Designing an antibody against a replication protein A OB fold

How can an antibody cover a surface that mixes aromatic rings and aliphatic side chains with positive charges? Nonpolar groups gain from being buried, whereas a charge pays for losing its water. The target posing this problem is a Panicoideae protein containing the first OB fold of the replication protein A 70 kDa DNA-binding subunit B/D.

Target sequence: MGDILIPSLMVGDCSHSLCVRASRLWEFLDPQDDSRLLHTDLVLLDEEKNSIHAQIYPPLCQQFSALLDEGAVYNLKYFLVRKANRFYKPVENCNMISFTKWTTVEVVLQIPPAFPVCTYNLTPIE

Starting antibody Fv: VH: QVQLQESGPGLVKPSQTLSLTCSFSGFSFSASRMVVGWIRQPSGKGLEWLAYIHYDDLKFYNPSLKSRLTISKDTSKNQVSLKITSVTAADTAVYFCARNKMNPPDYWGQGTLVTVSS VL: DIQMTQSTSSLSASVGDRVTITCRASQRIQDFLAWYQQKPGKAVKLLIYYASNLQSGVPSRFSGSGSGTDYTLTISSLQQEDFATYFCQQHLVDPETFGQGTKLEIK

This is the structural model for those sequences.
């Protein structure tokens, strides 16, 4: 399991291990050019139903998209915690996660039965 | 107090292998989940990242130099080593080791000059 | 590779001046930008990480700003010890790349 839960993350943190379900996974395209990807987005859930938004930026998106499936559970390491942006706030958490070139994604195959599937507190991205 | 110190041969002949060692203190490689890397600076020029090694033994190399670079660690000695094969005059530089915690490097050594000359 | 450009190679200033040093990335780097101070014979010192975060122990006269591809380091009131070479670096993707440096000299 991870060494921390989502509520204990602090802005500037980058060395924690987090065990989360990728509850949602989507791409955010340029509204003026739908061939241009601006970032890949996730909603992550920990074992206690806490949620956090995560983003992956070009050129990192392709390498991580090959590793991530919506609904799967991962151990994430080496991510950056930053303040959530009001324009990119699909959950209520005031923090968000940015994937970095250091970020590792390791699938968890033996998922505890109580691990949550979704949250009702998701907000639409505008 | 965090300290890093580079050691190297000073002078290396062309085509030989350059070996560098970074010795550090004031942090535990494993307990602190640290990363140590190497950066070089030719005289009067900019900095060039070479490689870094994670506490869990993941390794990353500058793609332009990857075929010539080997990074390794000795956790019991608090040391990280870099080897560069087949050196030329272009490898003459000050070599720095530096620590980070998945951020940019926060503590650097003072650097060690390596000259490649016949 | 992401190229980092510091268009000014040297800059003359006096103690007490407000100084700005600029850095441009060849593509968006999402604030994954650091600033360093380098003095001869001394270890390189991290000043700013993630574009605007002040590293512990760095005087508050140093600040970073910018976004996207354009970033600045500001020294609000230049001190004698601030004469040095300043480098920017992107730390979004490998290879990490550095600007060529801006040397800040006494006027």
């Amino acid at each position: 399991m991870g060494d921390i839960l989502i509520p204990s993350l602090m802005v500037g943190d980058c060395s924690h291990s987090l065990c989360v379900r990728a509850s949602r996974l989507w791409e955010f395209l340029d509204p003026q050019d739908d061939s241009r990807l601006l970032h890949t987005d996730l909603v992550l859930l920990d074992e206690e139903k806490n949620s956090i938004h995560a983003q992956i930026y070009p050129p990192l998106c392709q390498q991580f998209s090959a590793l991530l499936d919506e609904g799967a559970v991962y151990n994430l390491k080496y991510f950056l915690v930053r303040k959530a942006n009001r324009f990119y706030k699909p959950v209520e958490n005031c923090n968000m996660i940015s994937f970095t070139k250091w970020t590792t994604v390791e699938v968890v195959l033996q998922i505890p039965p109580a691990f949550p599937v979704c949250t009702y507190n998701l907000t639409p991205i505008e | 107090q965090v300290q890093l110190q580079e050691s190297g041969p000073g002078l290396v002949k062309p085509s030989q292998t350059l070996s560098l060692t970074c010795s550090f203190s004031g942090f535990s490689f494993s307990a602190s989940r640290m990363v140590v890397g190497w950066i070089r600076q030719p005289s009067g020029k900019g900095l060039e990242w070479l490689a870094y090694i994670h506490y869990d033994d993941l390794k990353f190399y500058n793609p332009s130099l990857k075929s010539r670079l080997t990074i390794s660690k000795d956790t019991s000695k608090n040391q990280v080593s870099l080897k560069i094969t087949s050196v030329t005059a272009a490898d003459t530089a000050v070599y720095f080791c530096a620590r980070n915690k998945m951020n940019p490097p926060d503590y650097w050594g003072q650097g060690t000059l390596v000259t490649v000359s016949s | 590779d992401i190229q980092m450009t510091q268009s000014t190679s040297s800059l003359s200033a006096s103690v007490g001046d407000r100084v700005t040093i600029t850095c441009r990335a060849s593509q968006r780097i999402q604030d994954f930008l650091a600033w360093y101070q380098q003095k001869p014979g001394k270890a390189v010192k991290l000043l700013i990480y993630y574009a605007s975060n002040l590293q512990s122990g760095v005087p508050s006269r140093f600040s970073g700003s910018g976004s996207g591809t354009d970033y600045t380091l500001t020294i609000s009131s230049l001190q004698q010890e601030d004469f040095a070479t300043y480098f920017c670096q992107q730390h979004l993707v490998d290879p990490e790349t550095f600007g060529q440096g801006t040397k800040l000299e006494i006027k």

Residues are numbered sequentially along each chain. All structures and binding effects here are computed, and none is measured.

Round 1. Heavy-chain Tyr52 rests against target Trp102, while heavy-chain Asn103 grazes target Gly12, Cys14 and Leu80. How does a variant with Tyr52→Trp and Asn103→Gly bind compared with the start? Result: It is predicted to bind more tightly and becomes the current lead. Trp52 keeps the Trp102 contact, Gly103 just reaches that residue, and heavy-chain Arg33 loses its hydrogen bond to the target Ser15 backbone. Glycine may let the loop settle better, but neither mutation is tested alone.

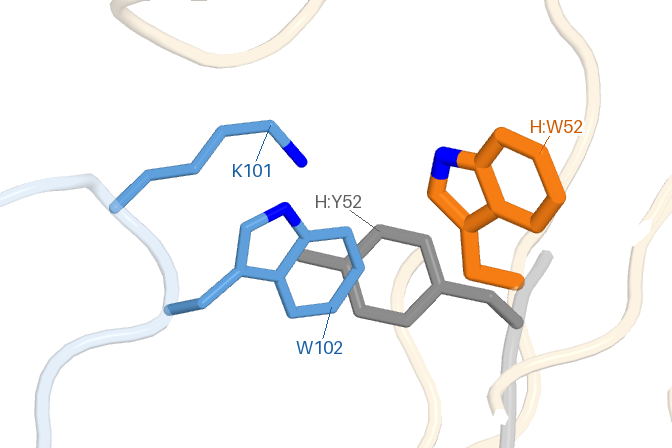
Heavy-chain Tyr52→Trp beside target Lys101 and Trp102, with the old side chain gray, the new one orange and target residues blue. Throughout, dashed lines are the polar contacts of just the one model drawn; the text counts only contacts that most of the models share.

Round 2. Heavy-chain Asn100 brushes target Trp102, and light-chain Leu92 skims target Pro58, Pro59, Leu60 and Lys101. How would Asn100→Ser and Leu92→Ile change engagement? Result: They weaken predicted engagement, so the lead stands. Ile92 settles against Pro59, but heavy-chain Phe60 loses contact with Trp102, which may outweigh that gain.

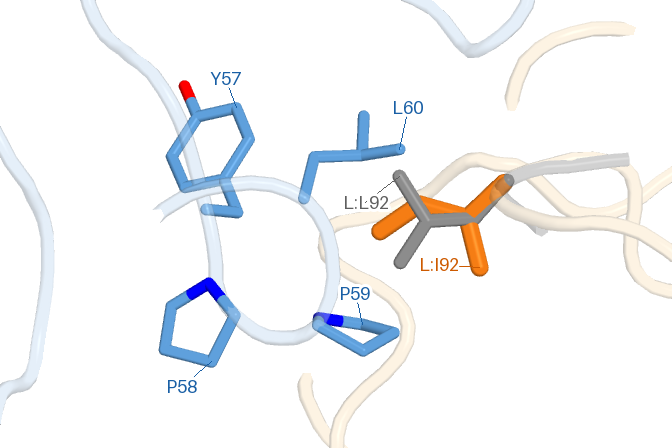
Light-chain Leu92→Ile beside target Tyr57, Pro58, Pro59 and Leu60.

Round 3. Heavy-chain Lys101 lightly touches target Cys14, as light-chain Arg28 does target Arg36. Tighter or looser binding after Lys101→Val and Arg28→Asp? Result: Far looser, by prediction, and both are dropped. Aspartate might seem a natural partner for Arg36, but the variant cannot be reliably placed on the target, so no contacts explain the loss.

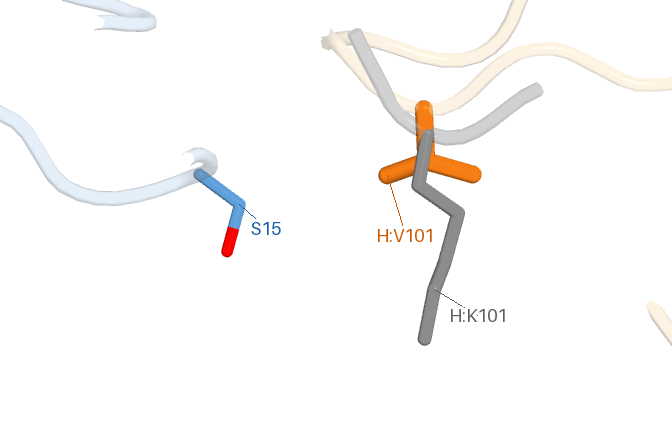
Heavy-chain Lys101→Val near target Ser15, with the variant laid onto the earlier design's pose.

Round 4. Light-chain Gln30 lies against target Tyr57 and hydrogen-bonds through its backbone to target Arg82; light-chain Tyr50 covers target Leu80. If the current lead acquires Gln30→Leu and Tyr50→Trp, which way would binding move? Result: Sharply downward, the prediction says, and the lead is unchanged. No dependable binding geometry emerges. The larger ring may crowd this patch, or the polar amide may be missed.

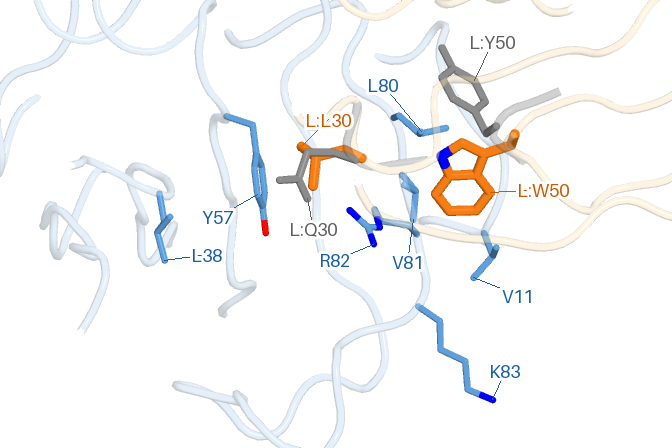
Light-chain Gln30→Leu and Tyr50→Trp among target residues including Tyr57, Leu80 and Arg82.

Round 5. Heavy-chain Arg33 has no persistent partner in the current lead, while light-chain Val93 nestles against target Pro59 and Leu60. Do Arg33→Tyr and Val93→Trp affect binding? Result: They seem to: computed binding weakens, and neither is kept. The modelled placement is uncertain, though tryptophan could be too bulky for valine's spot.

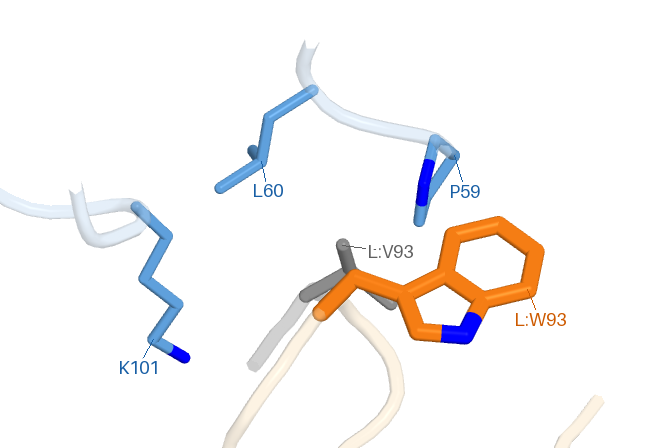
Light-chain Val93→Trp beside target Pro59, Leu60 and Lys101.

Round 6. Heavy-chain Lys101 grazes target Cys14, and light-chain Leu92 brushes target Pro58, Pro59, Leu60 and Lys101. How does a variant with heavy-chain Lys101→Val and light-chain Leu92→Gln compare with the current lead? Result: It is predicted to bind much more weakly and is set aside. Its position on the target is unresolved. Sharing Lys101→Val with round 3 makes that mutation suspect, perhaps because a branched residue distorts CDR-H3.

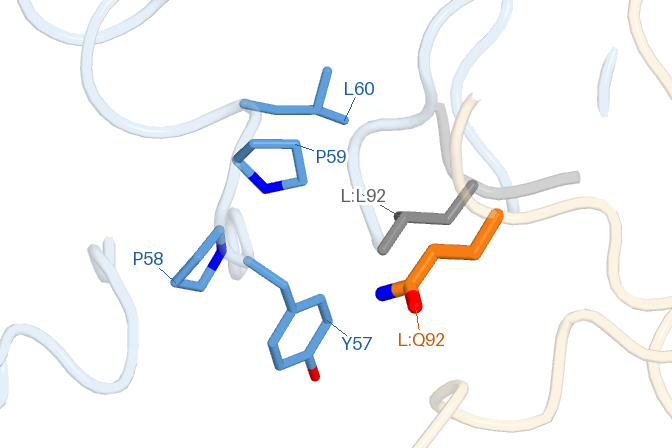
Light-chain Leu92→Gln beside target Tyr57, Pro58, Pro59 and Leu60.

Round 7. Heavy-chain Arg33 lacks a steady contact, whereas light-chain Glu96 lies along target Lys101 and forms a salt bridge with it. How would Arg33→Gly and Glu96→Arg change engagement? Result: They greatly weaken modelled engagement, so the lead stays. No trustworthy complex emerges. A likely cause is that arginine replaces attraction to the lysine with repulsion, although the glycine may contribute.

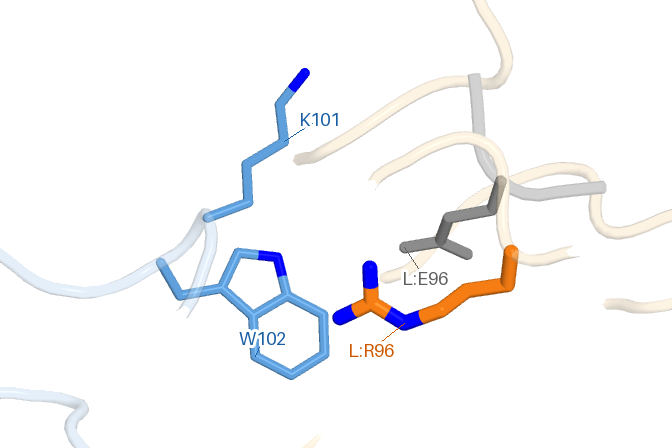
Light-chain Glu96→Arg beside target Lys101 and Trp102.

Round 8. Light-chain Gln30 contacts target Tyr57 and Arg82, and light-chain Asp94 lies against target Lys101 in a salt bridge. Tighter or looser after Gln30→His and Asp94→Phe? Result: Tighter, as computed, and this variant becomes the current lead. His30 keeps Tyr57 but loses the backbone hydrogen bond to Arg82. Phe94 meets target Lys101 and Trp102, and the light-chain His91 backbone gains a hydrogen bond to that lysine. Added nonpolar burial may repay the lost salt bridge, since light-chain Glu96 still offers a countercharge, but either mutation could be responsible.

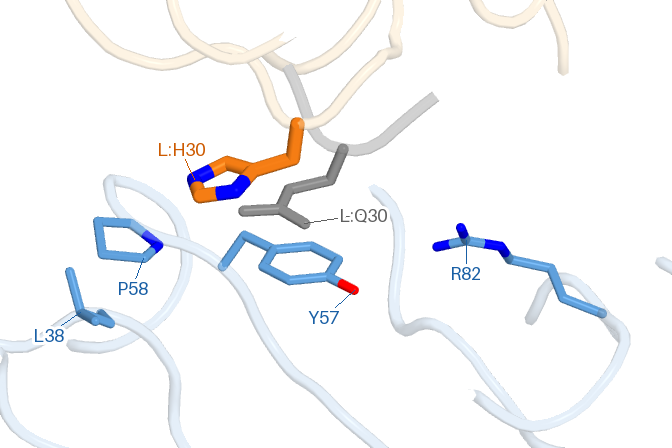
Light-chain Gln30→His beside target Leu38, Tyr57, Pro58 and Arg82.

Round 9. Heavy-chain Asn100 now sits against target Trp102, while light-chain Leu92 still skims target Pro58, Pro59, Leu60 and Lys101. If the lead acquires Asn100→Ile and Leu92→Asp, where would binding move? Result: Steeply downward in the prediction, and both are discarded. The binding arrangement is uncertain. Aspartate may be costly to bury by a largely nonpolar patch, and isoleucine may fit its loop poorly.

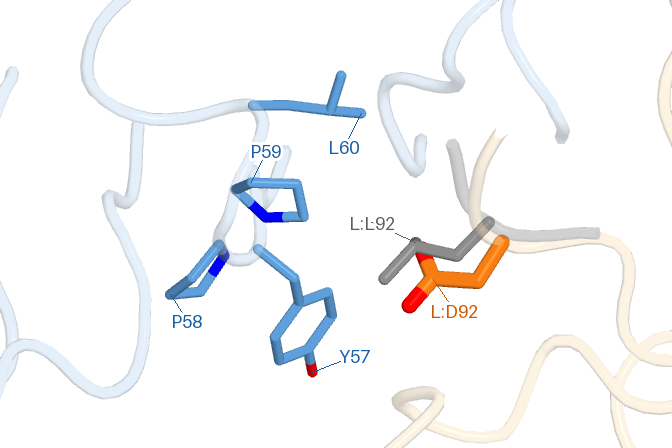
Light-chain Leu92→Asp beside target Tyr57, Pro58, Pro59 and Leu60.

Round 10. Heavy-chain His54 leans on target Tyr78, and heavy-chain Asn100 on target Trp102. Do His54→Met and Asn100→Ile affect binding? Result: They appear to: predicted binding weakens greatly, and the lead holds. Met54 reaches both rings and Ile100 retains Trp102. Heavy-chain Tyr55 gains contact with Tyr78, while heavy-chain Arg33 gains a salt bridge to target Asp3 and a hydrogen bond to the target Ser15 backbone. Heavy-chain Met102, however, loses Trp102. These contacts hardly explain so large a drop, though round 9 also casts suspicion on Ile100.

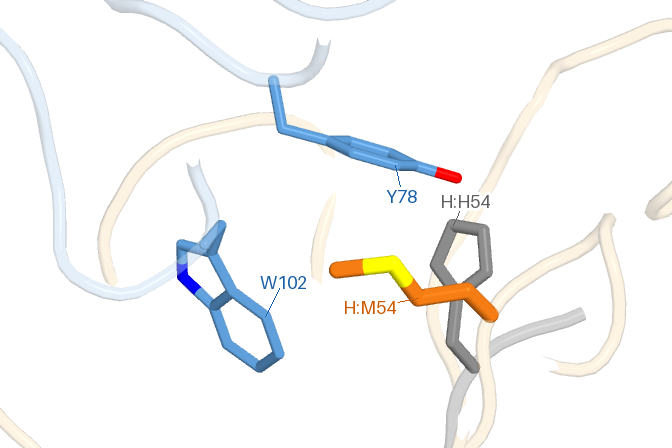
Heavy-chain His54→Met beside target Tyr78 and Trp102.

Round 11. Heavy-chain Trp52 touches target Trp102, and light-chain Phe94 spans target Lys101 and Trp102. How does a variant with Trp52→Tyr and Phe94→Leu compare with the current lead? Result: It is expected to bind more weakly and is not kept. Tyr52 retains Trp102, but Leu94 reaches only Lys101. The heavy-chain Gly103 backbone gains a hydrogen bond to Trp102, while heavy-chain His54 loses target Tyr78. Leucine's shorter reach is one plausible cause.

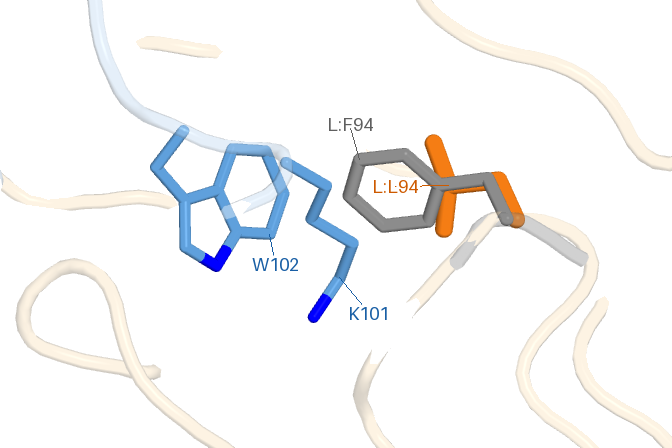
Light-chain Phe94→Leu beside target Lys101 and Trp102.

Round 12. Heavy-chain Asp56 hydrogen-bonds to target Tyr78, and light-chain Phe32 rests on target Tyr57 and Thr100. How would Asp56→Val and Phe32→Lys change engagement? Result: They weaken computed engagement severely, leaving the lead in place. Val56 scarcely reaches Tyr78, Lys32 finds no stable partner, and light-chain Tyr50 loses target Leu80. A new hydrogen bond from light-chain His30 to the target Pro58 backbone apparently cannot offset these losses.

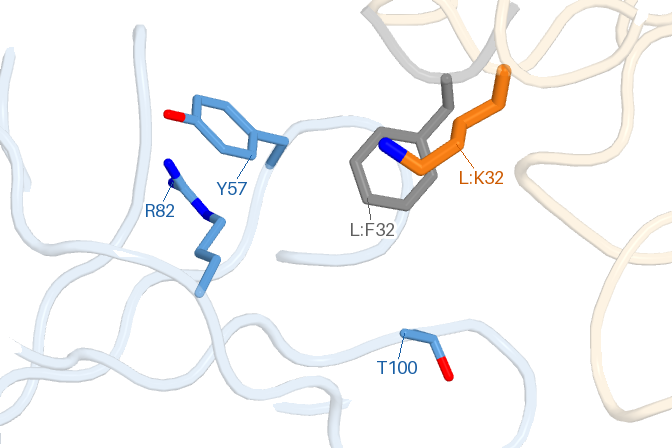
Light-chain Phe32→Lys beside target Tyr57, Arg82 and Thr100.

Round 13. Heavy-chain Lys101 grazes target Cys14, and light-chain Phe94 contacts target Lys101 and Trp102. Tighter or looser after heavy-chain Lys101→Asn and light-chain Phe94→Leu? Result: Looser, as modelled, so neither is carried forward. Asn101 keeps the faint Cys14 contact, while Leu94 again misses Trp102. Together with round 11, this suggests that the phenyl ring's reach matters.

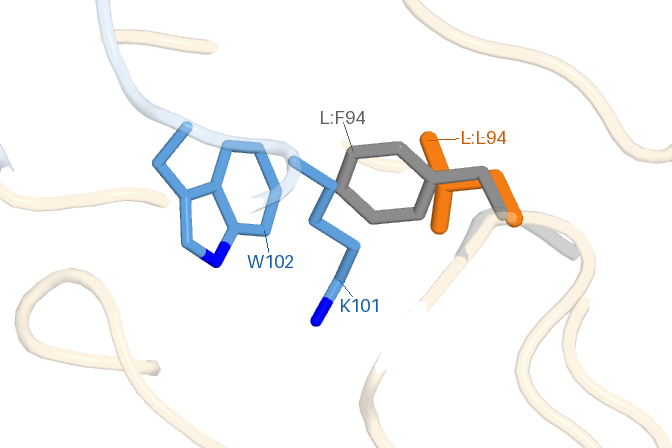
Light-chain Phe94→Leu with target Lys101 and Trp102.

Round 14. Heavy-chain Trp52 lies against target Trp102, while heavy-chain Leu58 makes no lasting contact. If the lead acquires Trp52→Tyr and Leu58→Arg, which way would binding move? Result: Upward, by prediction, and the variant takes the lead. Tyr52 keeps Trp102, while Arg58 lies along target Tyr78 and hydrogen-bonds to the Trp102 backbone. Light-chain Phe32 and Leu92 gain contacts with target Leu80 and Tyr57, respectively. Arginine's length and polar tip plausibly help, though its effect is not isolated.

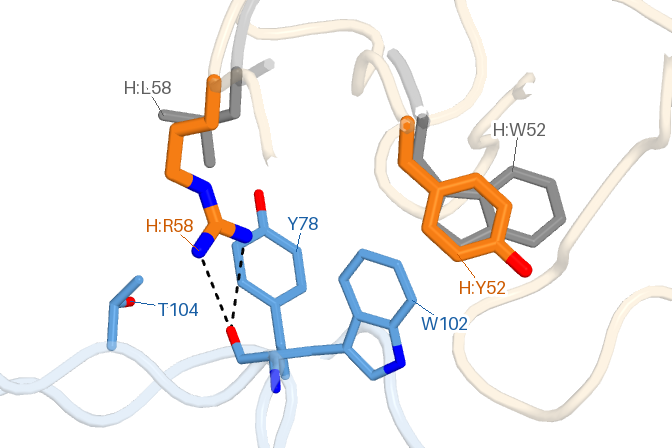
Heavy-chain Leu58→Arg and Trp52→Tyr beside target Tyr78, Trp102 and Thr104.

The round 14 variant is the best overall and is predicted to bind far better than the start, with a confidently modelled interface. It carries heavy-chain Leu58→Arg and Asn103→Gly, and light-chain Gln30→His and Asp94→Phe.

Final sequence: VH: QVQLQESGPGLVKPSQTLSLTCSFSGFSFSASRMVVGWIRQPSGKGLEWLAYIHYDDRKFYNPSLKSRLTISKDTSKNQVSLKITSVTAADTAVYFCARNKMGPPDYWGQGTLVTVSS VL: DIQMTQSTSSLSASVGDRVTITCRASQRIHDFLAWYQQKPGKAVKLLIYYASNLQSGVPSRFSGSGSGTDYTLTISSLQQEDFATYFCQQHLVFPETFGQGTKLEIK

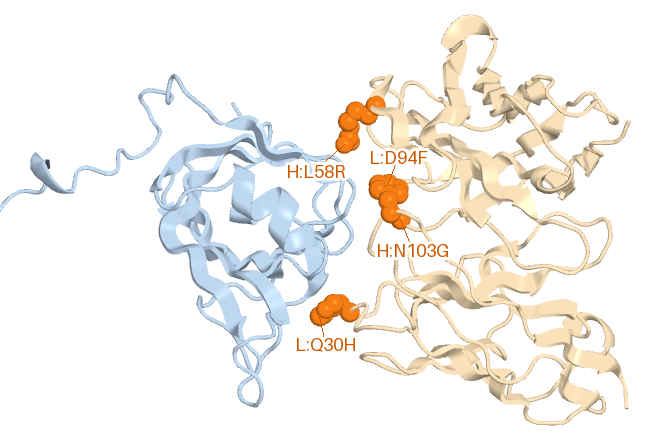
The final complex, with the target pale blue, the binder pale orange and side chains that differ from the start as orange spheres.

What does this target want? The predictions favor enclosing target Trp102 with heavy-chain Val35, Phe60, Asn100, Met102 and an aromatic at 52, either tyrosine or tryptophan. Heavy-chain His54, Met102 and a long, hydrogen-bonding Arg58 cover target Tyr78. At target Lys101, they favor a countercharge from light-chain Glu96 and a ring at light-chain 94 that also reaches Trp102. Light-chain His30, Phe32 and Leu92 surround target Tyr57, compact light-chain Val93 meets target Pro59 and Leu60, and light-chain Tyr50 hydrogen-bonds to target Arg82.

Because the mutations come in pairs, blame on any one is tentative. The predictions disfavor variants with positive charge at light-chain 32 or 96, polar replacements at light-chain 92, tryptophan at light-chain 50 or 93, or beta-branched residues at heavy-chain 100 or 101.